The surface that this minibinder covers on YecD, a bacterial protein of the isochorismatase family, consists of an exposed strand, the end of a neighbouring helix, a short helical turn and the loops around them. The binder, 63 residues long, meets it with two helices and adjoining loops. Every structure and every effect on binding described here is computed by a predictive model rather than measured.

Target sequence: MHDVNIRPHIVDRVMARRGHVHWFDRIDPARTALIVIDMQSLFCEAGAPGEVPGSRAIVPGINQLTRCLRPMGVPIVWVLHANARIGDRSDWEMFFNHIVAKDVKARTIESLTPGRQTVWPELETAPGDLTIFKTRYSALIPGSSSLERTMRSLGIDTLLIAGTKTNVCCESTARDGMMLDFNVVMVSDCCAALSDEEHQSSLETIIQQFGDVLTGAEVLEHMR

Starting binder sequence: MSRSRFAGFSAREKAVIYDSARENRDFFQAQYAASSDGGDRALLQRRIAREREIMEILAELMS

Computed backbone of the complex, before any changes:
Amino acid sequence: MHDVNIRPHIVDRVMARRGHVHWFDRIDPARTALIVIDMQSLFCEAGAPGEVPGSRAIVPGINQLTRCLRPMGVPIVWVLHANARIGDRSDWEMFFNHIVAKDVKARTIESLTPGRQTVWPELETAPGDLTIFKTRYSALIPGSSSLERTMRSLGIDTLLIAGTKTNVCCESTARDGMMLDFNVVMVSDCCAALSDEEHQSSLETIIQQFGDVLTGAEVLEHMR
Amino acid sequence: MSRSRFAGFSAREKAVIYDSARENRDFFQAQYAASSDGGDRALLQRRIAREREIMEILAELMS
Repeated sequence: MHDVNIRPHIVDRVMARRGHVHWFDRIDPARTALIVIDMQSLFCEAGAPGEVPGSRAIVPGINQLTRCLRPMGVPIVWVLHANARIGDRSDWEMFFNHIVAKDVKARTIESLTPGRQTVWPELETAPGDLTIFKTRYSALIPGSSSLERTMRSLGIDTLLIAGTKTNVCCESTARDGMMLDFNVVMVSDCCAALSDEEHQSSLETIIQQFGDVLTGAEVLEHMR
Repeated sequence: MSRSRFAGFSAREKAVIYDSARENRDFFQAQYAASSDGGDRALLQRRIAREREIMEILAELMS
């Protein structure tokens, strides 16, 4: 079993609050979508300026999950980070000037432009899948993407979150999703961060205050 | 692009895929308008055309 190594005192705190660790006894496939975040060459390719090495390790788990979910009618949504050049600047100067190291700025911008806004080739996509582009960490803040409107239009109230990075784009989307009244599940063995500690800390934040944390196998078990 | 790619979807599913393609087209059009890079603009034109093709196919299938 993929254990989420949630520290015992955090489990005890959650149990004292609500009497159970997991948010859901069941997950309704008819109201649920899988949101796969930022599985693209900037993060998945070896040597890329934003490489998350663990992102390649979650590919098989994501493929298995999508194979199971599509026949159940669960929409698969590929969310891609997509920035643009505007003259000698970008559409997110705060990020490129203050977060990205100066010596990789040009490479990072190139990796987020139209030529690199595609799903990682080892991931299995299908014609009915949706692709949504975001310009910020969270897919759910105003102006970042069309994700909220699309989910509402489909009658989705439950978001399963996979992809990279656990503690940045996945977490920020999960936190905003809860605050927008979505049920949120971080799919723990289908998310990757730069370290085990960052991954674990993010999941601990989610399960305390924002939603649920389940493996892909546990998600499928809760959909029976 | 083959029309058979979408033939197995329900009417609701076709409408959602159409709306998603429209959103992507609009997103790429906005990026095109904001970009001064010739390579980026050429790629965006191809992506816009692809989304329009999806929309055309789905509009015919839903009519």

Each design is made from the current lead, the best design up to that point, and is compared with it.

The first design combines F6R and L43M. Binder Phe6, in the N-terminal loop, has no consistent partner, while Leu43, in the second helix, rests on target Pro114. Predicted binding is weaker, and the starting design remains the lead. The complex cannot be modelled reliably, so no contacts explain the loss.

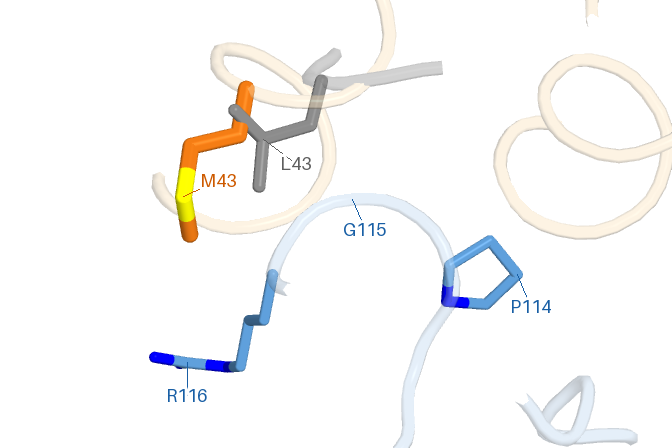
The L43M change beside target Pro114, Gly115 and Arg116, with the old side chain in gray, the new one in orange and target residues in blue. Here and below, any dashes link polar atoms that lie close in one sampled model; the text follows the consensus of the predictions, so the two can differ.

S20N alters a serine in the first helix that only grazes Leu130 and Thr131 of the target strand. The modelled interface improves greatly, and this design becomes the current lead. Asn20 packs against Leu130 and forms a hydrogen bond to the backbone of Thr131. Its longer side chain probably spans a gap that serine cannot, bringing an amide up to the strand.

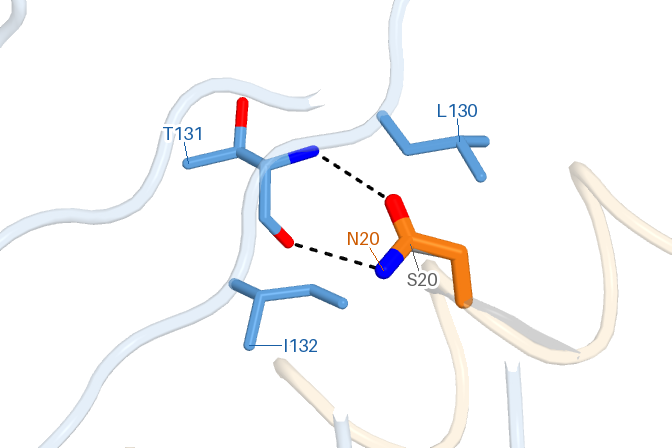
S20N with target Leu130, Thr131 and Ile132.

In the binder's second helix, D40W replaces an aspartate that forms a salt bridge with target Arg85 and touches Pro114. The design comes out far behind in the prediction. Tryptophan spreads over target Ala84, Arg85, Ile109, Leu112, Thr113 and Pro114, but the salt bridge is gone. The bulky ring may crowd this corner: touching more of the target need not mean fitting it better.

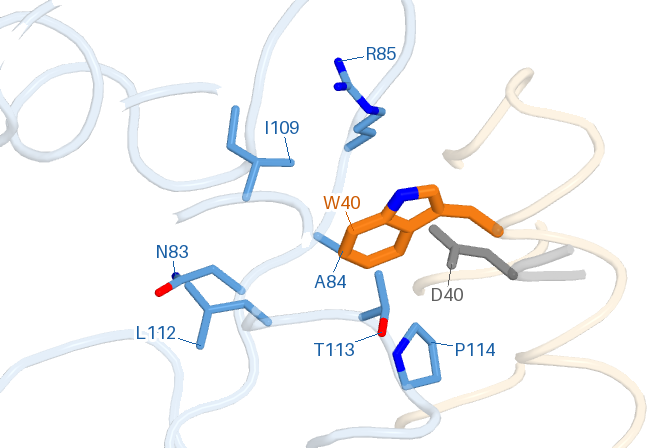
D40W among target Ala84, Arg85, Ile109, Leu112, Thr113 and Pro114.

E23I and L43F are made together. Binder Glu23, in the first helix, lies against target Ser146 and pairs its charge with Arg149, while Leu43 covers target Pro114 and Gly115. The predicted effect is negative. Both new side chains keep the same neighbours, but position 23 loses its salt bridge. Elsewhere, binder Asp19 picks up Arg149 and Ile17 meets target Leu130. Placing a hydrocarbon beside polar target groups is a plausible cost, although the phenylalanine could also be responsible.

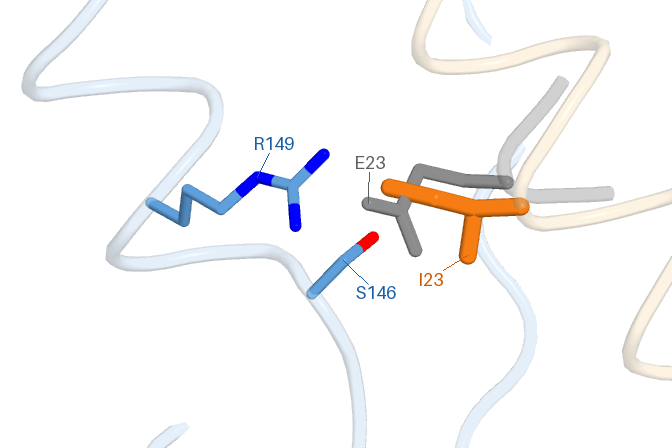
E23I beside target Ser146 and Arg149.

L44S exchanges another second-helix leucine that rests on target Pro114. Binding is predicted to be weaker. Serine scarcely reaches the proline, and although binder Asp19 gains a salt bridge with target Arg149, the loss of hydrophobic cover on the ring probably matters more.

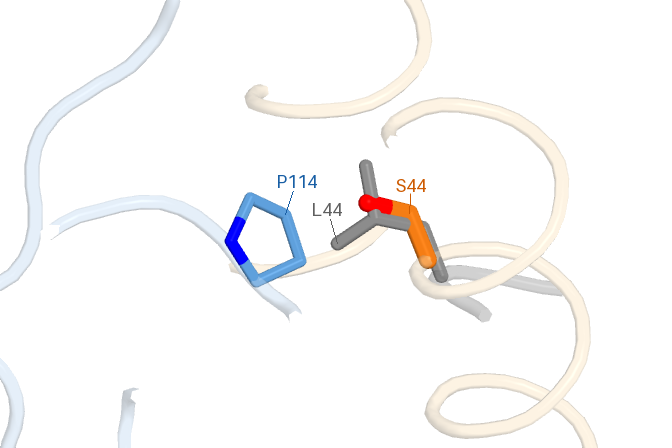
L44S next to target Pro114.

E23D shortens the glutamate that contacts target Ser146 and Arg149. Predicted binding is essentially unchanged, and the lead keeps Glu23. Aspartate preserves the salt bridge and hydrogen-bonds to Ser146, which suggests that an acid of either length serves here.

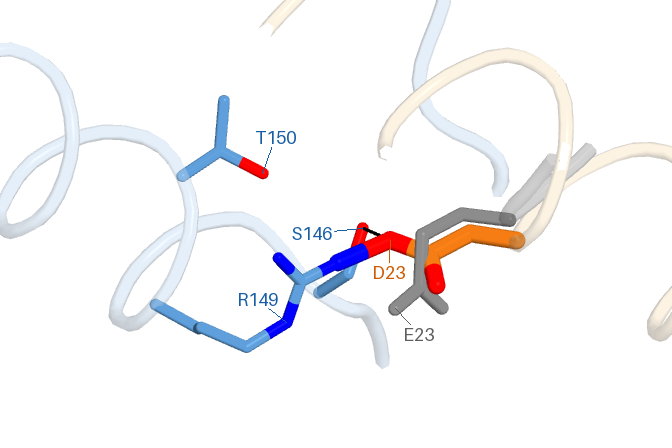
E23D with target Ser146, Arg149 and Thr150.

Near the start of the first helix, R12L replaces an arginine that hydrogen-bonds to the backbone of Ser153 and Leu154, at the end of a target helix. The modelled interface deteriorates. Leucine finds no lasting contact with the target. The lost hydrogen bonds need not be the cause, since a hydrophobic side chain left without a partner may carry a cost of its own.

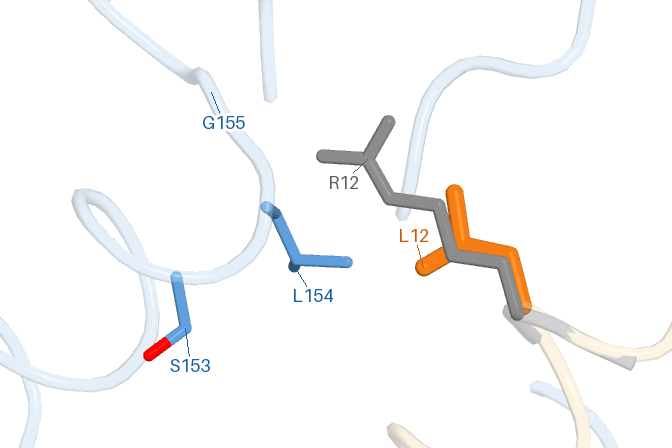
R12L near target Ser153, Leu154 and Gly155.

N24Q lengthens a first-helix asparagine that hydrogen-bonds to the backbone of target Thr131 and lies against Phe133. Predicted binding is much weaker. Glutamine carries the same amide, yet it loses the hydrogen bond and merely brushes target Thr131, Ile132, Phe133 and Ser146. A strand backbone has little freedom to adjust, so the extra methylene probably puts the amide out of position.

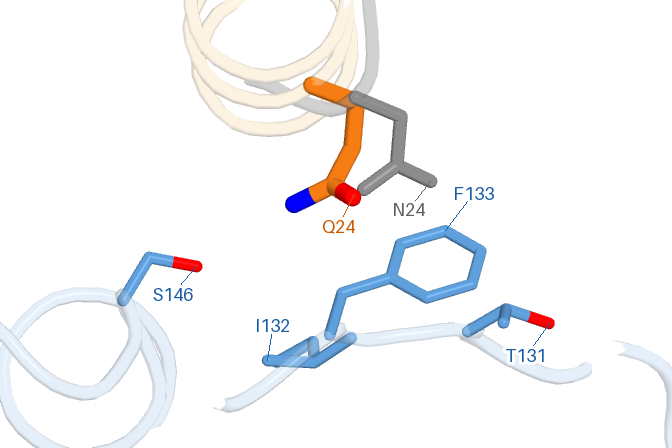
N24Q with target Thr131, Ile132, Phe133 and Ser146.

The next design pairs D19H with F27L, both in the first helix. Asp19 makes only glancing contact with target Arg149, and Phe27 sits against target Ala82, Phe133 and Thr135. The predicted effect is strongly negative. His19 has no stable partner, and Leu27 retains only Phe133. Reduced reach at position 27 and removal of an acid near Arg149 could both contribute.

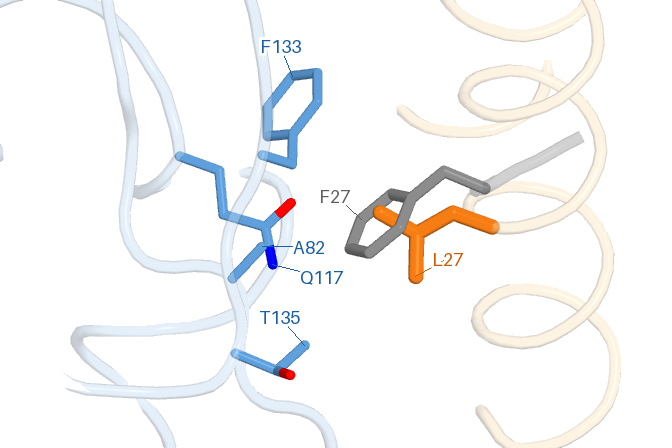
F27L among target Ala82, Gln117, Phe133 and Thr135.

I17R and F27R also both fall in the first helix. Ile17 lightly touches target Gly128 and Leu130, while Phe27 again starts against Ala82, Phe133 and Thr135. The design comes out ahead in the prediction, and both changes join S20N in the current lead. Arg17 lies along Gly128 and hydrogen-bonds to its backbone, Arg27 keeps Phe133 and bonds to the backbone of Ala82, and binder Phe6 now meets Gly128. Arginine may suit these sites because its stem can pack while its tip donates hydrogen bonds, but neither change can be credited alone.

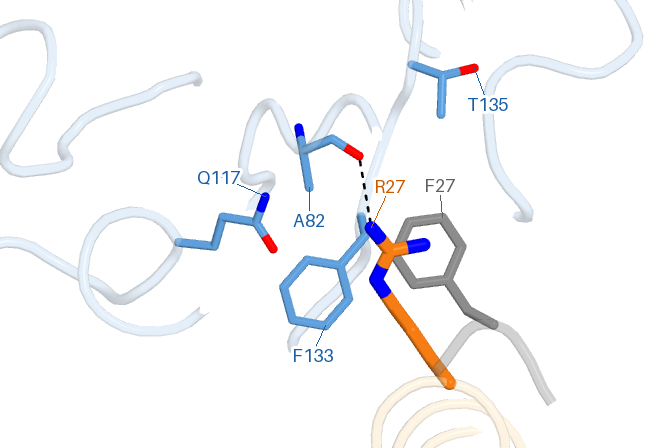
F27R among target Ala82, Gln117, Phe133 and Thr135.

E13Y replaces a first-helix glutamate that skims target Gly73 and Leu154. Predicted binding is stronger, and the change is carried forward. Tyr13 packs against target Pro75 and Leu154 and hydrogen-bonds to the backbone of Gly128. Nearby, binder Arg17 gives up its bond to Gly128 and Phe6 leaves that residue, while binder Met1, Arg12 and Val16 gain contacts. An aromatic ring with a polar tip seems well matched to a hydrophobic patch bordered by exposed backbone.

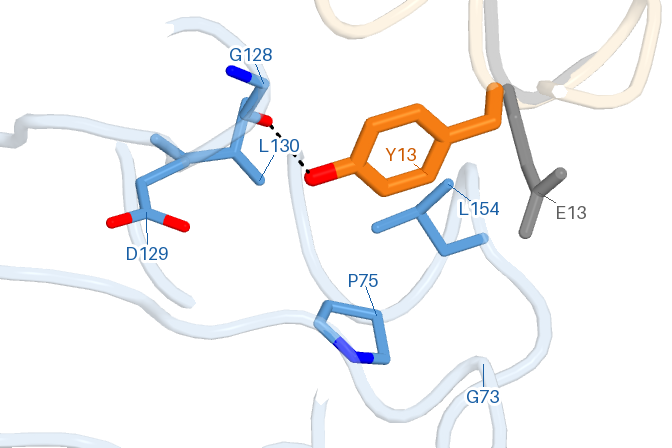
E13Y with target Gly73, Pro75, Gly128, Leu130 and Leu154.

N24F puts an aromatic ring in place of the asparagine that bonds to target Thr131 and touches Phe133. The modelled interface deteriorates sharply. Phenylalanine lies against both residues but cannot make the hydrogen bond, and binder Val16, Asp19 and Glu23 lose contacts with target Ser153, Arg149 and Ser146, respectively. As with glutamine, a larger side chain apparently cannot substitute for a precisely placed amide.

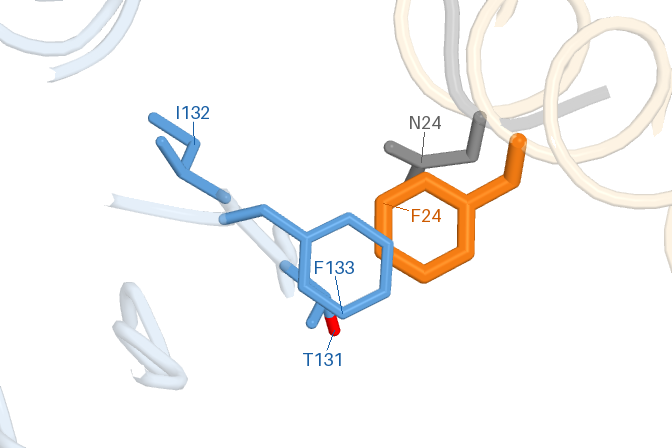
N24F beside target Thr131, Ile132 and Phe133.

L43I moves the branch point of the side chain resting on target Pro114. The design comes out level in the prediction, so Leu43 stays. Isoleucine shifts onto target Gly115, suggesting some latitude in how this turn is covered.

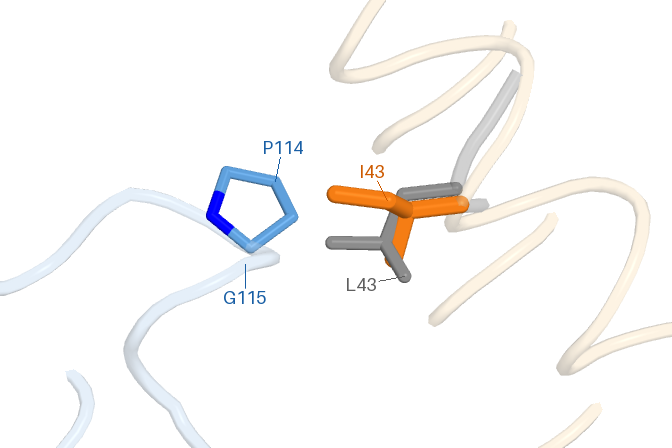
L43I next to target Pro114 and Gly115.

D40N and R47K alter two second-helix residues that touch target Pro114, with Arg47 also bonding to its backbone. The predicted effect is neutral, and neither is kept. Asn40 still contacts Pro114, while Lys47 hydrogen-bonds to target Thr118 instead. Asp40 no longer pairs with target Arg85 in the current lead, which may explain why its charge appears dispensable.

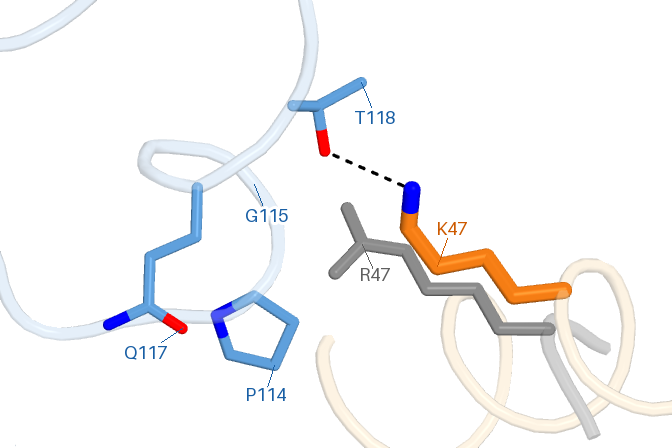
R47K with target Pro114, Gln117 and Thr118.

M1L and Q45R change the binder's first residue, which lies on target Pro127, and a second-helix glutamine without a regular partner. Predicted binding holds steady, and the lead is unchanged. Leu1 keeps the proline contact and Arg45 finds none, so the target probably meets much the same surface.

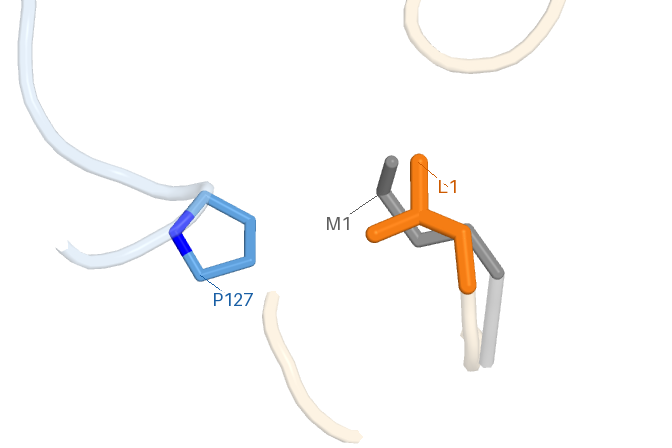
M1L beside target Pro127.

R50F replaces a second-helix arginine at the fringe of target Pro127. The modelled interface neither improves nor deteriorates, and Arg50 is retained. Phenylalanine settles on the proline and binder Tyr13 gains target Leu130, but binder Arg47 loses its hold on target Pro114. These shifts may cancel.

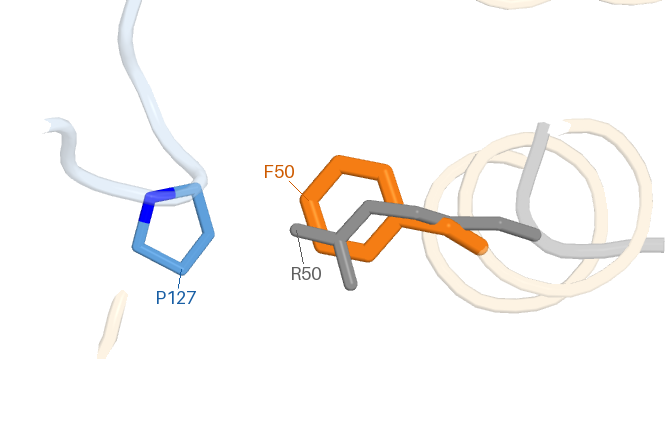
R50F next to target Pro127.

R27Q shortens the side chain that bonds to the backbone of target Ala82 and lies on Phe133. This design falls behind in the prediction. Glutamine keeps only Phe133, as leucine does, which points to reach as a likely requirement here.

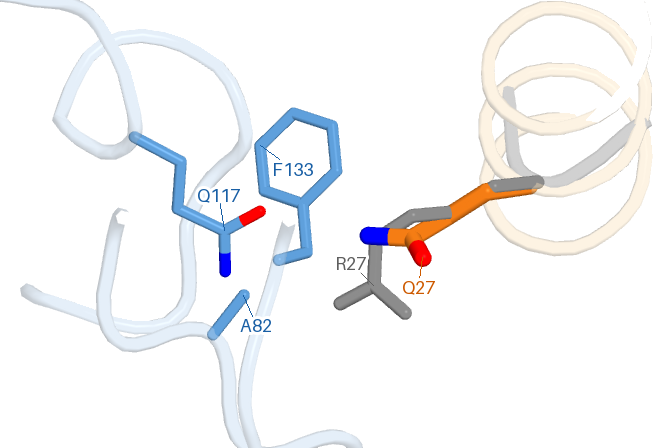
R27Q with target Ala82, Gln117 and Phe133.

R12G removes the side chain that, in the current lead, bonds to the backbone of target Ser153 and touches Leu154. Predicted binding is about the same, and Arg12 stays. Glycine makes no persistent contact, so the arginine's interactions appear dispensable in this lead. Lost contacts alone therefore do not readily explain the earlier result with leucine.

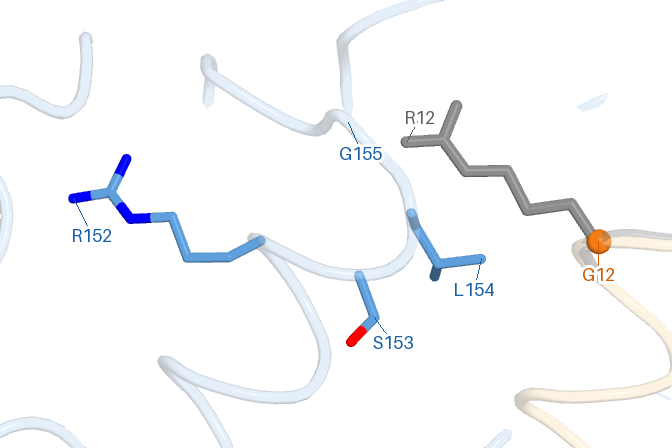
R12G near target Arg152, Ser153, Leu154 and Gly155.

The best design overall carries E13Y, I17R, S20N and F27R. It comes out far ahead of the start in the prediction, and its interface is modelled with confidence.

Final binder sequence: MSRSRFAGFSARYKAVRYDNARENRDRFQAQYAASSDGGDRALLQRRIAREREIMEILAELMS

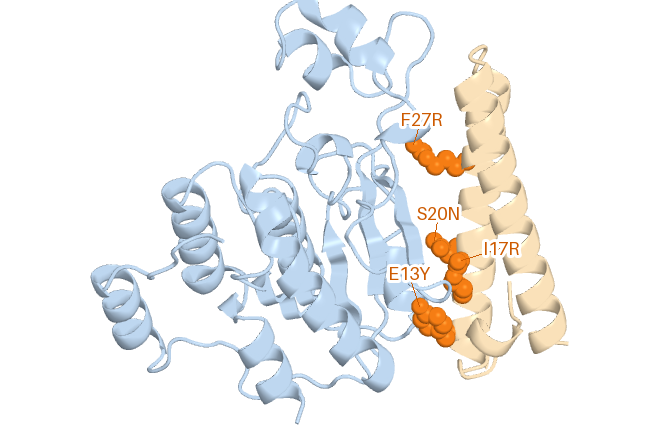
The whole final complex, with the target in pale blue, the binder in pale orange and the side chains that differ from the start as orange spheres.

Against this surface, the predictions favor a first helix that hydrogen-bonds to exposed target backbone while packing beside it. Asparagines at binder positions 20 and 24 form the centre, both bonding to target Thr131. On one side, tyrosine at 13 covers target Pro75 and Leu154, and arginine at 17, tested only alongside F27R, reaches the loop around target Gly128. On the other, position 27 does best with a side chain such as arginine that spans target Phe133 and Ala82. Acids at 19 and 23 pair with target Arg149, and aliphatic side chains at 43 and 44 cover the turn at target Pro114.

The predictions disfavor larger residues at 24, tryptophan at 40, serine at 44, glutamine at 27 and leucine at 12. They are indifferent to the changes tried at 1, 45, 47 and 50.